The target, an antirestriction protein from Enterobacteriaceae (possibly a single domain of it): MLDIKTISVREVSHSKRTCFYPAAFSGAFILGETMILNFMRNHSDNYDGGRWKYFSCTNGAFFSAPENETYRLSLPNYFQESVSGKVAGIIAMIYALSNLSGVADDKGFHNLTEYLVHKYNLLWQYVNTLSSEEYGQIKRACD

The starting binder, a nanobody of 113 residues: QVQLQESGGGLVQPGGSLRLSCAASGTTFRGYDVGWYRQAPGKERELVASIWGRRKKHYAESVEGRFTISRDNVKNTLYLQMNSLKPEDTAMYYCRDYVWGSWGQGTQVTVSS

Modelled complex:
């Protein structure tokens, strides 16, 4: 049964941000970071780069968030909403984990696939603790 | 990074069919998230169909039931099967790779009686 206890989040210090994506994506971290950044470039008309914040969850999940308070997202499933930087970052992370696990599976990298799927599931556990608004936005964006 | 080339457009009568192809060349990302867009003269480019979010297929309401998006992973080619074509489907059609953000140069589809 899933552990539904409280999941705490801490911001990863800037001095350790170079370790963030390796921890989040294991051996796929270069492509994973690329997917995160390109997600925002491709799908947010008010994203213009800038700083990112990096977060570690007590259940072992990771996510990053672009710095602005609000981003307009337009996704290929016809989702069109303004979301917070936190919500945008979580959606981008779910996208990256899902696509990277597919790529790893296609290449026969079974241990990497299992790692990425595990991180995907841990992130959804955290998402289940969010407000109804945040949860709803993420569910609709990822549908 | 990746170059995309559409083909398969042309002139067709209403009710006809066309199959568009999008071939990737150069460095190819083999991701699962790709899409077809179209742009009619004087209108904004619109999403027509996509493979997005763990290989789910999505369609604009105006084409659902008539168009089918598919991908051949061996050929690294994206397809759009367009059936029951209407004059309103007349547009330049573009494929897009969502990982790199690349666009093709487009292929013209004209549906005219």
């Amino acid at each position: 049964m899933l552990d539904i206890k409280t999941i705490s989040v801490r911001e990863v210090s800037h001095s350790k941000r170079t370790c963030f994506y390796p921890a989040a994506f294991s051996g796929a971290f270069i492509l994973g970071e690329t997917m995160i950044l390109n997600f925002m470039r491709n799908h947010s008309d008010n994203y213009d780069g800038g700083r990112w914040k990096y977060f570690s969850c007590t259940n072992g999940a990771f996510f990053s968030a672009p710095e602005n308070e609000t981003y307009r997202l337009s996704l290929p499933n016809y989702f069109q909403e303004s979301v917070s930087g936190k919500v945008a970052g979580i959606i981008a992370m779910i996208y990256a984990l899902s696509n990277l696990s597919g790529v790893a599976d296609d290449k026969g990298f079974h241990n990497l696939t299992e790692y990425l799927v595990h991180k995907y599931n841990l992130l959804w556990q955290y998402v289940n603790t969010l407000s109804s608004e945040e949860y709803g936005q993420i569910k609709r964006a990822c549908d | 990074q990746v170059q995309l080339q559409e083909s398969g457009g042309g002139l067709v009568q209403p009710g006809g069919s066309l199959r568009l192809s999008c071939a990737a060349s150069g460095t190819t990302f083999r991701g699962y998230d790709v899409g077809w867009y179209r742009q009619a003269p004087g209108k904004e480019r619109e999403l027509v169909a996509s493979i997005w979010g763990r290989r789910k297929k999505h369609y604009a309401e105006s084409v659902e039931g008539r168009f089918t998006i598919s991908r051949d992973n061996v050929k690294n080619t994206l397809y759009l099967q367009m059936n029951s074509l209407k004059p309103e489907d007349t547009a330049m059609y573009y494929c897009r790779d969502y990982v790199w953000g690349s666009w093709g140069q487009g292929t013209q589809v004209t549906v005219s009686s």

The site was a largely helical surface of the target, bordered by the stretch from Leu75 to Tyr78 and by the C-terminal Asp143. Residues are numbered sequentially along each chain, not by an antibody scheme. In the starting nanobody, CDR1 set Tyr32 against the target's Val103 and Asp33 against its Tyr95 and Asn99. In CDR2, Trp52 lay among the target's Phe39, His43, Leu75, Pro76, Asn77 and Tyr95. CDR3 ran along the target's helix from Thr34 to His43, while framework residues Leu47 and Ala60 made backbone hydrogen bonds to its Tyr78.

All structures and effects described here were computed, and none was confirmed by experiment. Every mutation was made in the nanobody, and each variant was compared with the parent, the best design up to that point.

The first variant had valine in place of Tyr32 and leucine in place of Asp33, and it was predicted to bind far worse. No reliable arrangement of the complex emerged. Valine has much less reach than the ring that had met the target's Val103, and leucine cannot reproduce the aspartate's hydrogen bond to the target's Asn99. Either loss could have been responsible.

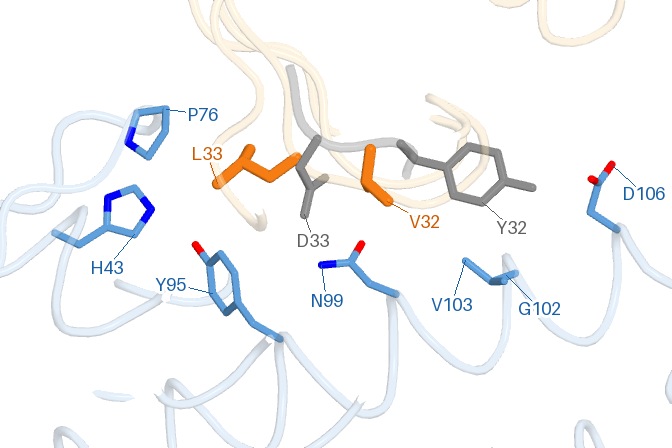
Valine in place of Tyr32 and leucine in place of Asp33 near the target's Tyr95, Asn99 and Val103, with old side chains gray, new ones orange and target residues blue. These views use one predicted model apiece and draw its polar contacts as dashes; the discussion ignores those that don't recur across predictions.

Valine in place of Tyr59, in CDR2, was combined with serine in place of Arg96, in CDR3. Predicted binding was greatly reduced, and the nanobody could not be placed with confidence. The original residues had only grazed the target, at Tyr78 and Asn42 respectively, so lost contacts did not explain the result.

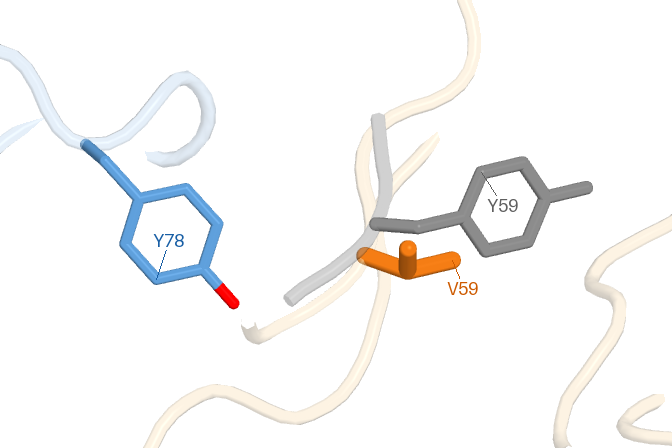
Valine in place of Tyr59, beside the target's Tyr78.

With leucine in place of Tyr32 and alanine in place of Arg96, the nanobody underperformed in silico. Leu32 only brushed the target's Asn99 and Val103, and Ala96 made no lasting contact. The binder's Trp52 left the target's His43, although it gained a hydrogen bond to the backbone of Ala141, and the binder's Thr28 gained one to Asp106. Leucine may have covered Val103 less well than a ring, but the alanine could also have contributed.

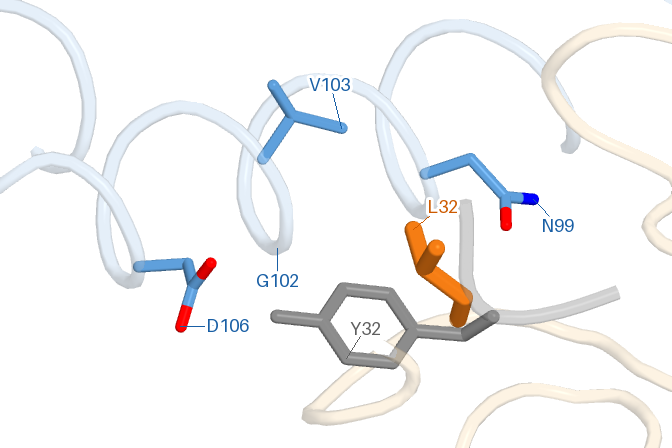
Leucine in place of Tyr32, with the target's Asn99, Gly102, Val103 and Asp106.

Tyrosine in place of Arg54, in CDR2, left predicted binding essentially unchanged. The arginine had lain against the target's Tyr120 and formed a hydrogen bond with it, whereas the new ring rested on the target's Ser98. One contact apparently made up for the other, and the parent was retained.

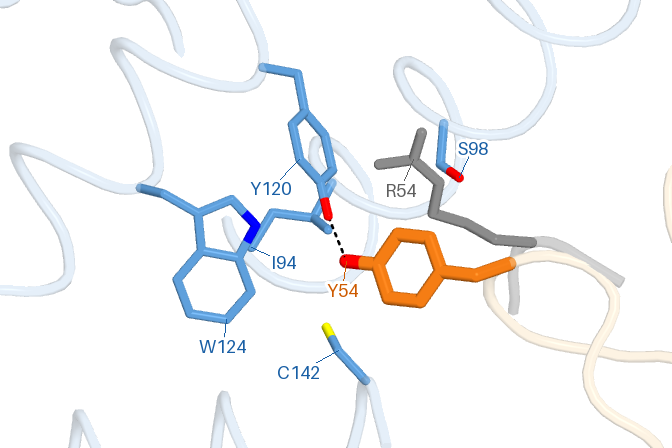
Tyrosine in place of Arg54, near the target's Ser98 and Tyr120.

Valine in place of Tyr59, this time alone, was expected neither to help nor to hurt. Like the tyrosine, it lay at the very edge of the target's Tyr78, and it was not kept. The earlier failure of the pair therefore pointed to serine at position 96, or to the two mutations in combination.

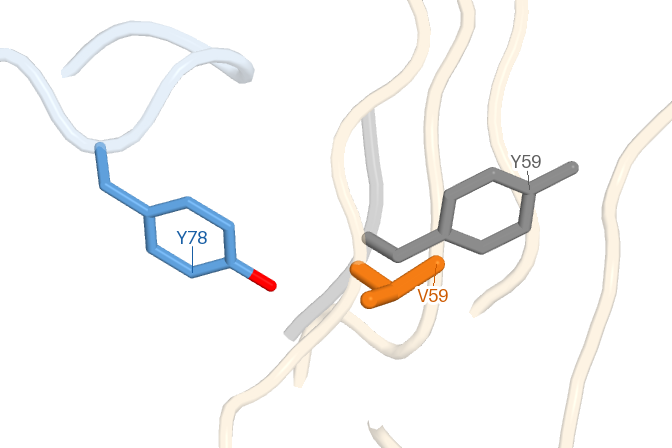
Valine in place of Tyr59, shown with the target's Tyr78.

A variant with leucine in place of Arg96 performed about as well as the parent in silico and was set aside. Leucine skimmed the target's Asn42 just as arginine had. Elsewhere the binder's His58 gained contact with Pro76, while its Trp52 drew away from Phe39 and His43. The charge at position 96 thus seemed dispensable. Since serine and alanine had both appeared in poorer variants, bulk might have mattered there, though neither was tested alone.

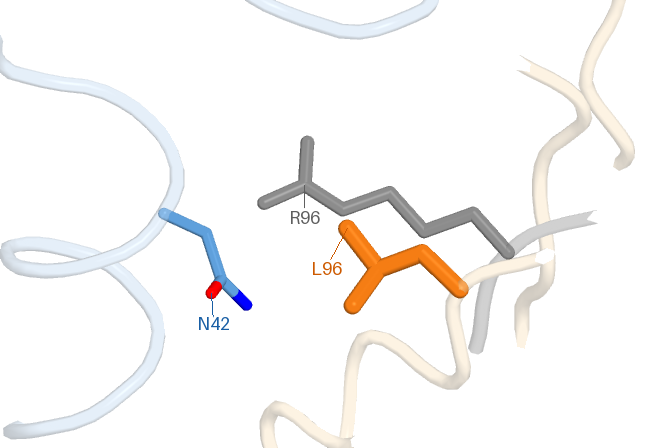
Leucine in place of Arg96, next to the target's Asn42.

Histidine in place of Phe29, glycine in place of Asp33 and histidine in place of Lys56 together made a much poorer predicted binder, with no dependable bound structure. Phe29 had made no consistent contact, but glycine removed the side chain that bonded to the target's Asn99. Histidine, usually uncharged, was also a weak substitute for the lysine in its salt bridge with the target's Asp143. The effects could not be separated.

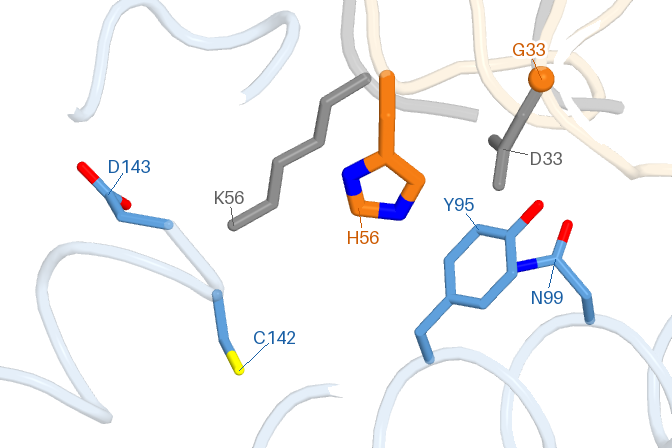
Histidine in place of Lys56 and glycine in place of Asp33, laid onto the parent's pose near the target's Tyr95, Asn99, Cys142 and Asp143.

Phenylalanine in place of Tyr32 improved predicted binding. The tyrosine had rested on the target's Val103, and the phenylalanine kept that contact while also reaching Leu31 and Met35. These side chains form a nonpolar patch, and removing the hydroxyl probably let the ring settle into it without burying a polar group. This variant became the parent.

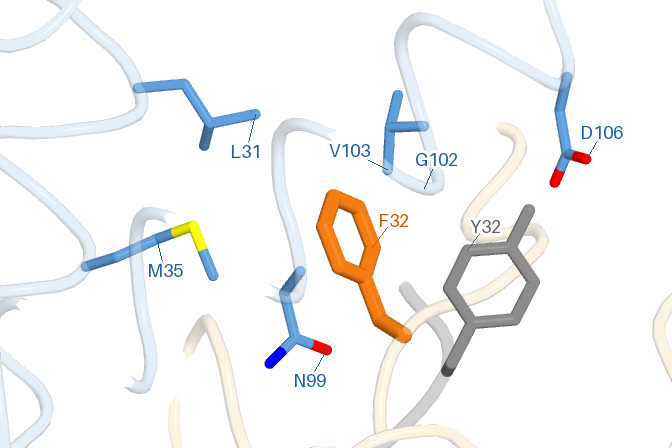
Phenylalanine in place of Tyr32, among the target's Leu31, Met35, Asn99 and Val103.

Tryptophan in place of Asp33 was expected to hurt severely, and it yielded no credible model of the complex. The small aspartate had fitted against the target's Tyr95 and bonded to Asn99, where a bulky indole probably could do neither. This single mutation implicated position 33 directly. Together with the leucine and glycine variants, it suggested a need for a compact polar side chain.

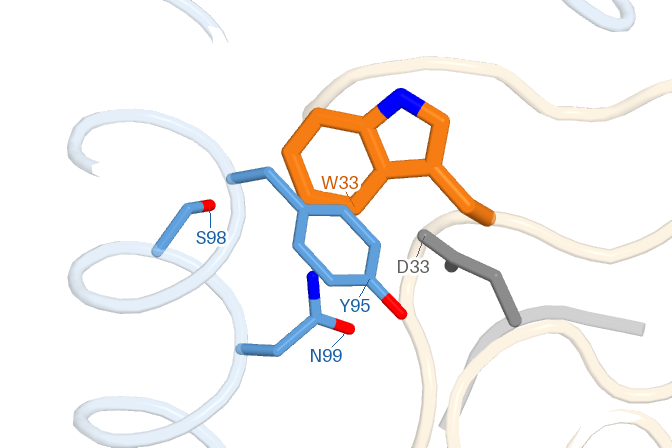
Tryptophan in place of Asp33, facing the target's Tyr95, Ser98 and Asn99.

The next variant carried tyrosine in place of Phe29, tyrosine in place of Arg54 and leucine in place of Lys57, and it outperformed the parent in silico. Tyr29 reached the target's Val103, which Phe29 had not steadily touched. Where Arg54 had made only glancing contacts in this parent, Tyr54 lay against the target's Asn99 and Gly102, with hydrogen bonds to the Gly102 backbone and to Asp106. Position 57 stayed clear of the target.

The binder's Asp33 also gained a hydrogen bond to Tyr95, while its Lys56 lost the salt bridge to Asp143 and its Val99 left Met35. Tyr54 alone had been neutral in an earlier parent, so the gain could not be assigned to it or to any other single mutation. All three were carried forward.

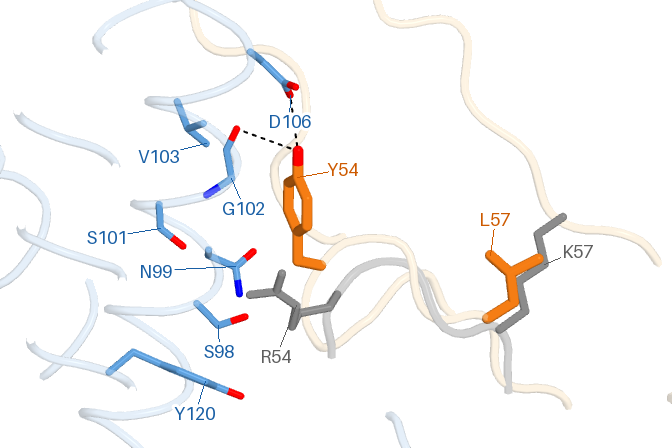
Tyrosine in place of Arg54 and leucine in place of Lys57, with the target's Asn99, Gly102 and Asp106.

When threonine in place of Trp52 was paired with lysine in place of Arg55, predicted binding fell sharply. Of the broad pocket that the tryptophan had occupied, threonine touched only the target's Pro76. Lys55 did not maintain the salt bridge that Arg55 had formed with the target's Asp106 in this parent, and the binder's Asp33 lost hold of Tyr95. The emptied pocket seemed the likelier cause, although the lysine may have added to it.

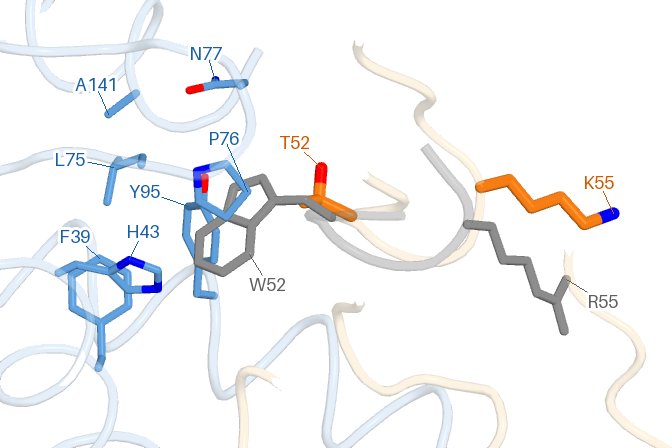
Threonine in place of Trp52 and lysine in place of Arg55, with the target's Phe39, His43, Leu75, Pro76, Asn77 and Tyr95.

Tyrosine in place of Phe32, along with histidine in place of Gly53 in CDR2, was predicted to bind much worse. With its hydroxyl restored, the ring left the target's Leu31, Met35 and Val103 for Gly102 and a hydrogen bond to Asp106. His53 pressed against the target's Ile94, Tyr95 and Cys142, where glycine had taken up almost no room, and the binder's Asp33 lost its hydrogen bond to Tyr95. CDR2 gained contacts near the target's C-terminus, but these apparently did not offset the lost nonpolar packing or possible crowding by the histidine.

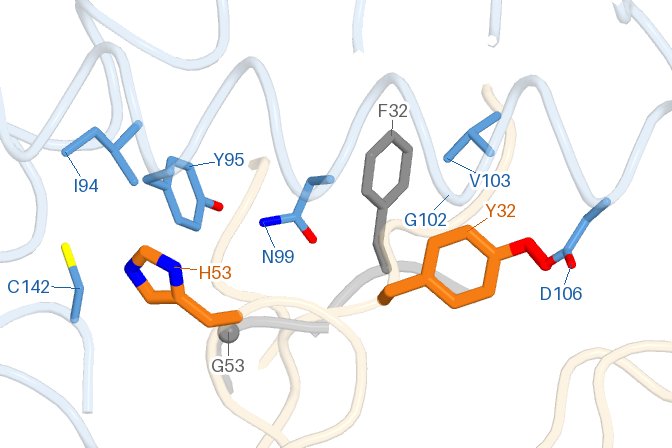
Tyrosine in place of Phe32 and histidine in place of Gly53, near the target's Ile94, Tyr95, Val103, Asp106 and Cys142.

Asparagine in place of Tyr54, leucine in place of Tyr98 and proline in place of Gly101 gave a far poorer predicted binder whose position on the target was uncertain. The variant gave up one ring that had covered the target's Asn99 and Gly102 and another that had covered His43 and Pro76. Proline might also have distorted CDR3, whose backbone bonded to the target's Asn38 and Asn42. Any of the three could have done the damage.

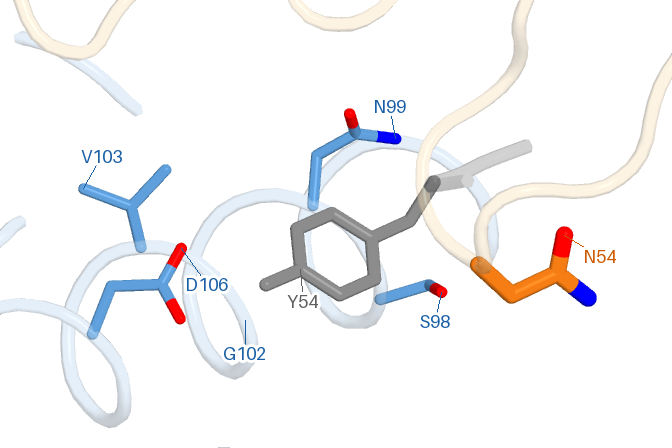
Asparagine in place of Tyr54, laid onto the parent's pose beside the target's Asn99, Gly102 and Asp106.

A variant with leucine in place of Tyr29 and serine in place of Gly101 underperformed by a wide margin in silico. Ser101 formed a hydrogen bond to the target's Asn42, which glycine had hardly reached, but Leu29 lost the contact with the target's Val103. The binder's Phe32 also slipped off Leu31 and its Trp52 off His43. New polar contacts, including a salt bridge from the binder's Arg30 to Asp106, did not compensate. The loss might have come from looser CDR1 packing, from a need for glycine's flexibility in CDR3, or from both.

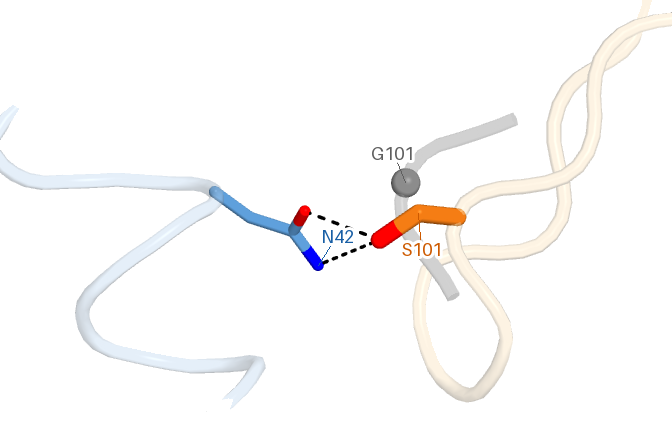
Serine in place of Gly101, beside the target's Asn42.

Leucine in place of Arg30, in CDR1, was expected to help. The arginine had only just reached the target's Val103, and the leucine had no stable contact at all, so the benefit was presumably indirect. The binder's Phe32 now also met the target's Leu100, and its Val99 returned to Met35, suggesting closer seating on the nonpolar patch. This variant became the parent.

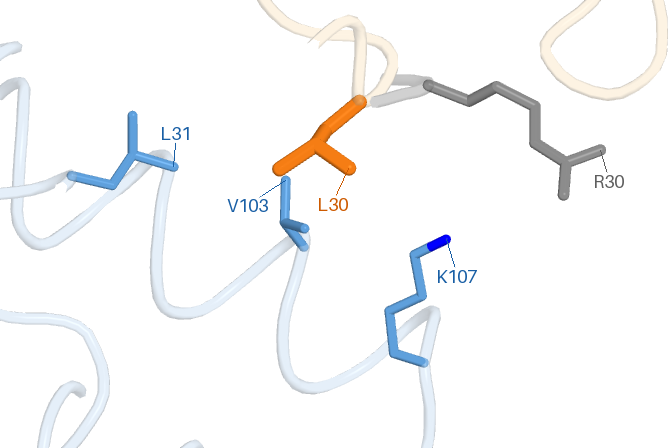
Leucine in place of Arg30, near the target's Leu31, Val103 and Lys107.

Isoleucine in place of Thr28, together with phenylalanine in place of Tyr54, was predicted to bind better. Position 28 made no sustained contact before or after. In this parent Tyr54 had been only loosely in touch with the target's Ser98 and Gly102, so its hydroxyl probably had little to offer, and Phe54 settled against Ser98. The binder's Tyr29 also gained contact with the target's Lys107. Both mutations were kept, with their individual shares unknown.

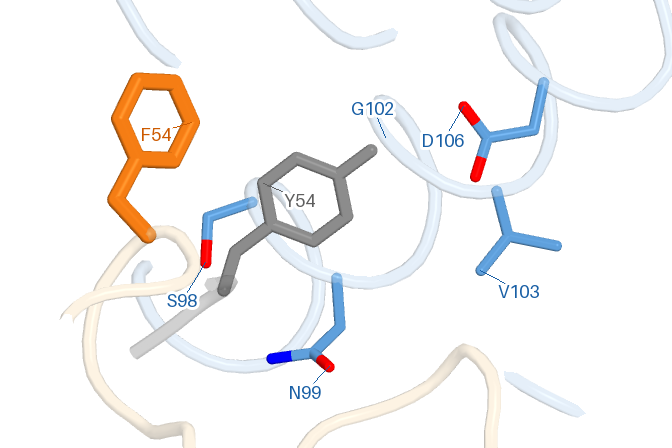
Phenylalanine in place of Tyr54, with the target's Ser98, Asn99 and Gly102.

That variant was the best design overall, with a confidently modelled interface and far better predicted binding than the start. It carried Ile28, Tyr29, Leu30, Phe32, Phe54 and Leu57.

Its sequence: QVQLQESGGGLVQPGGSLRLSCAASGTIYLGFDVGWYRQAPGKERELVASIWGFRKLHYAESVEGRFTISRDNVKNTLYLQMNSLKPEDTAMYYCRDYVWGSWGQGTQVTVSS

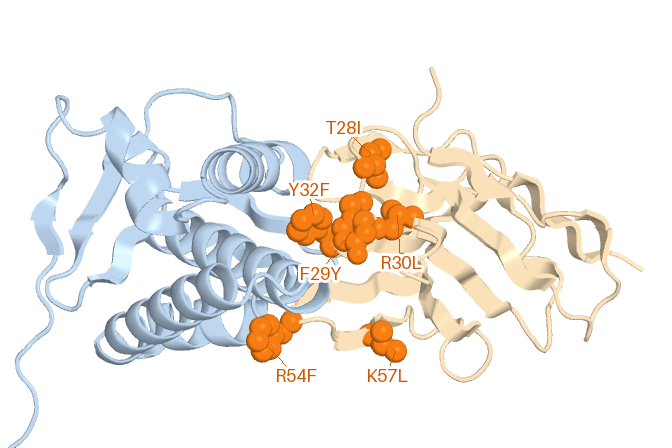
The whole final complex, with the target pale blue, the binder pale orange and the side chains that differ from the start as orange spheres.

For this target, the predictions favored aromatic packing around a few well-placed polar groups. Binder position 32 did best as phenylalanine, covering the target's Leu31, Met35, Leu100 and Val103, with Tyr29 alongside on Val103 and Lys107 and leucine preferred to arginine at position 30. Position 33 appeared to need a small polar residue, aspartate, facing the target's Tyr95 and Asn99, and position 52 a large ring, tryptophan, in the pocket between Phe39, Leu75, Pro76 and Tyr95. Position 54 accommodated a ring against the target's Ser98. The best model also had Arg55 and Lys56 paired with the target's Asp106 and Asp143, and it retained backbone hydrogen bonds from CDR3 to Asn38 and Asn42 and from the framework to Tyr78.

The predictions argued most directly against a bulky residue at binder position 33 and a hydroxyl on the ring at 32. On the weaker evidence of combined mutations, they also disfavored aliphatic residues at 29, 32 or 98, small ones at 52 or 96, and replacing Gly53 or Gly101. Added hydrogen bonds at the rim did not rescue predicted binding when the central rings lost their packing.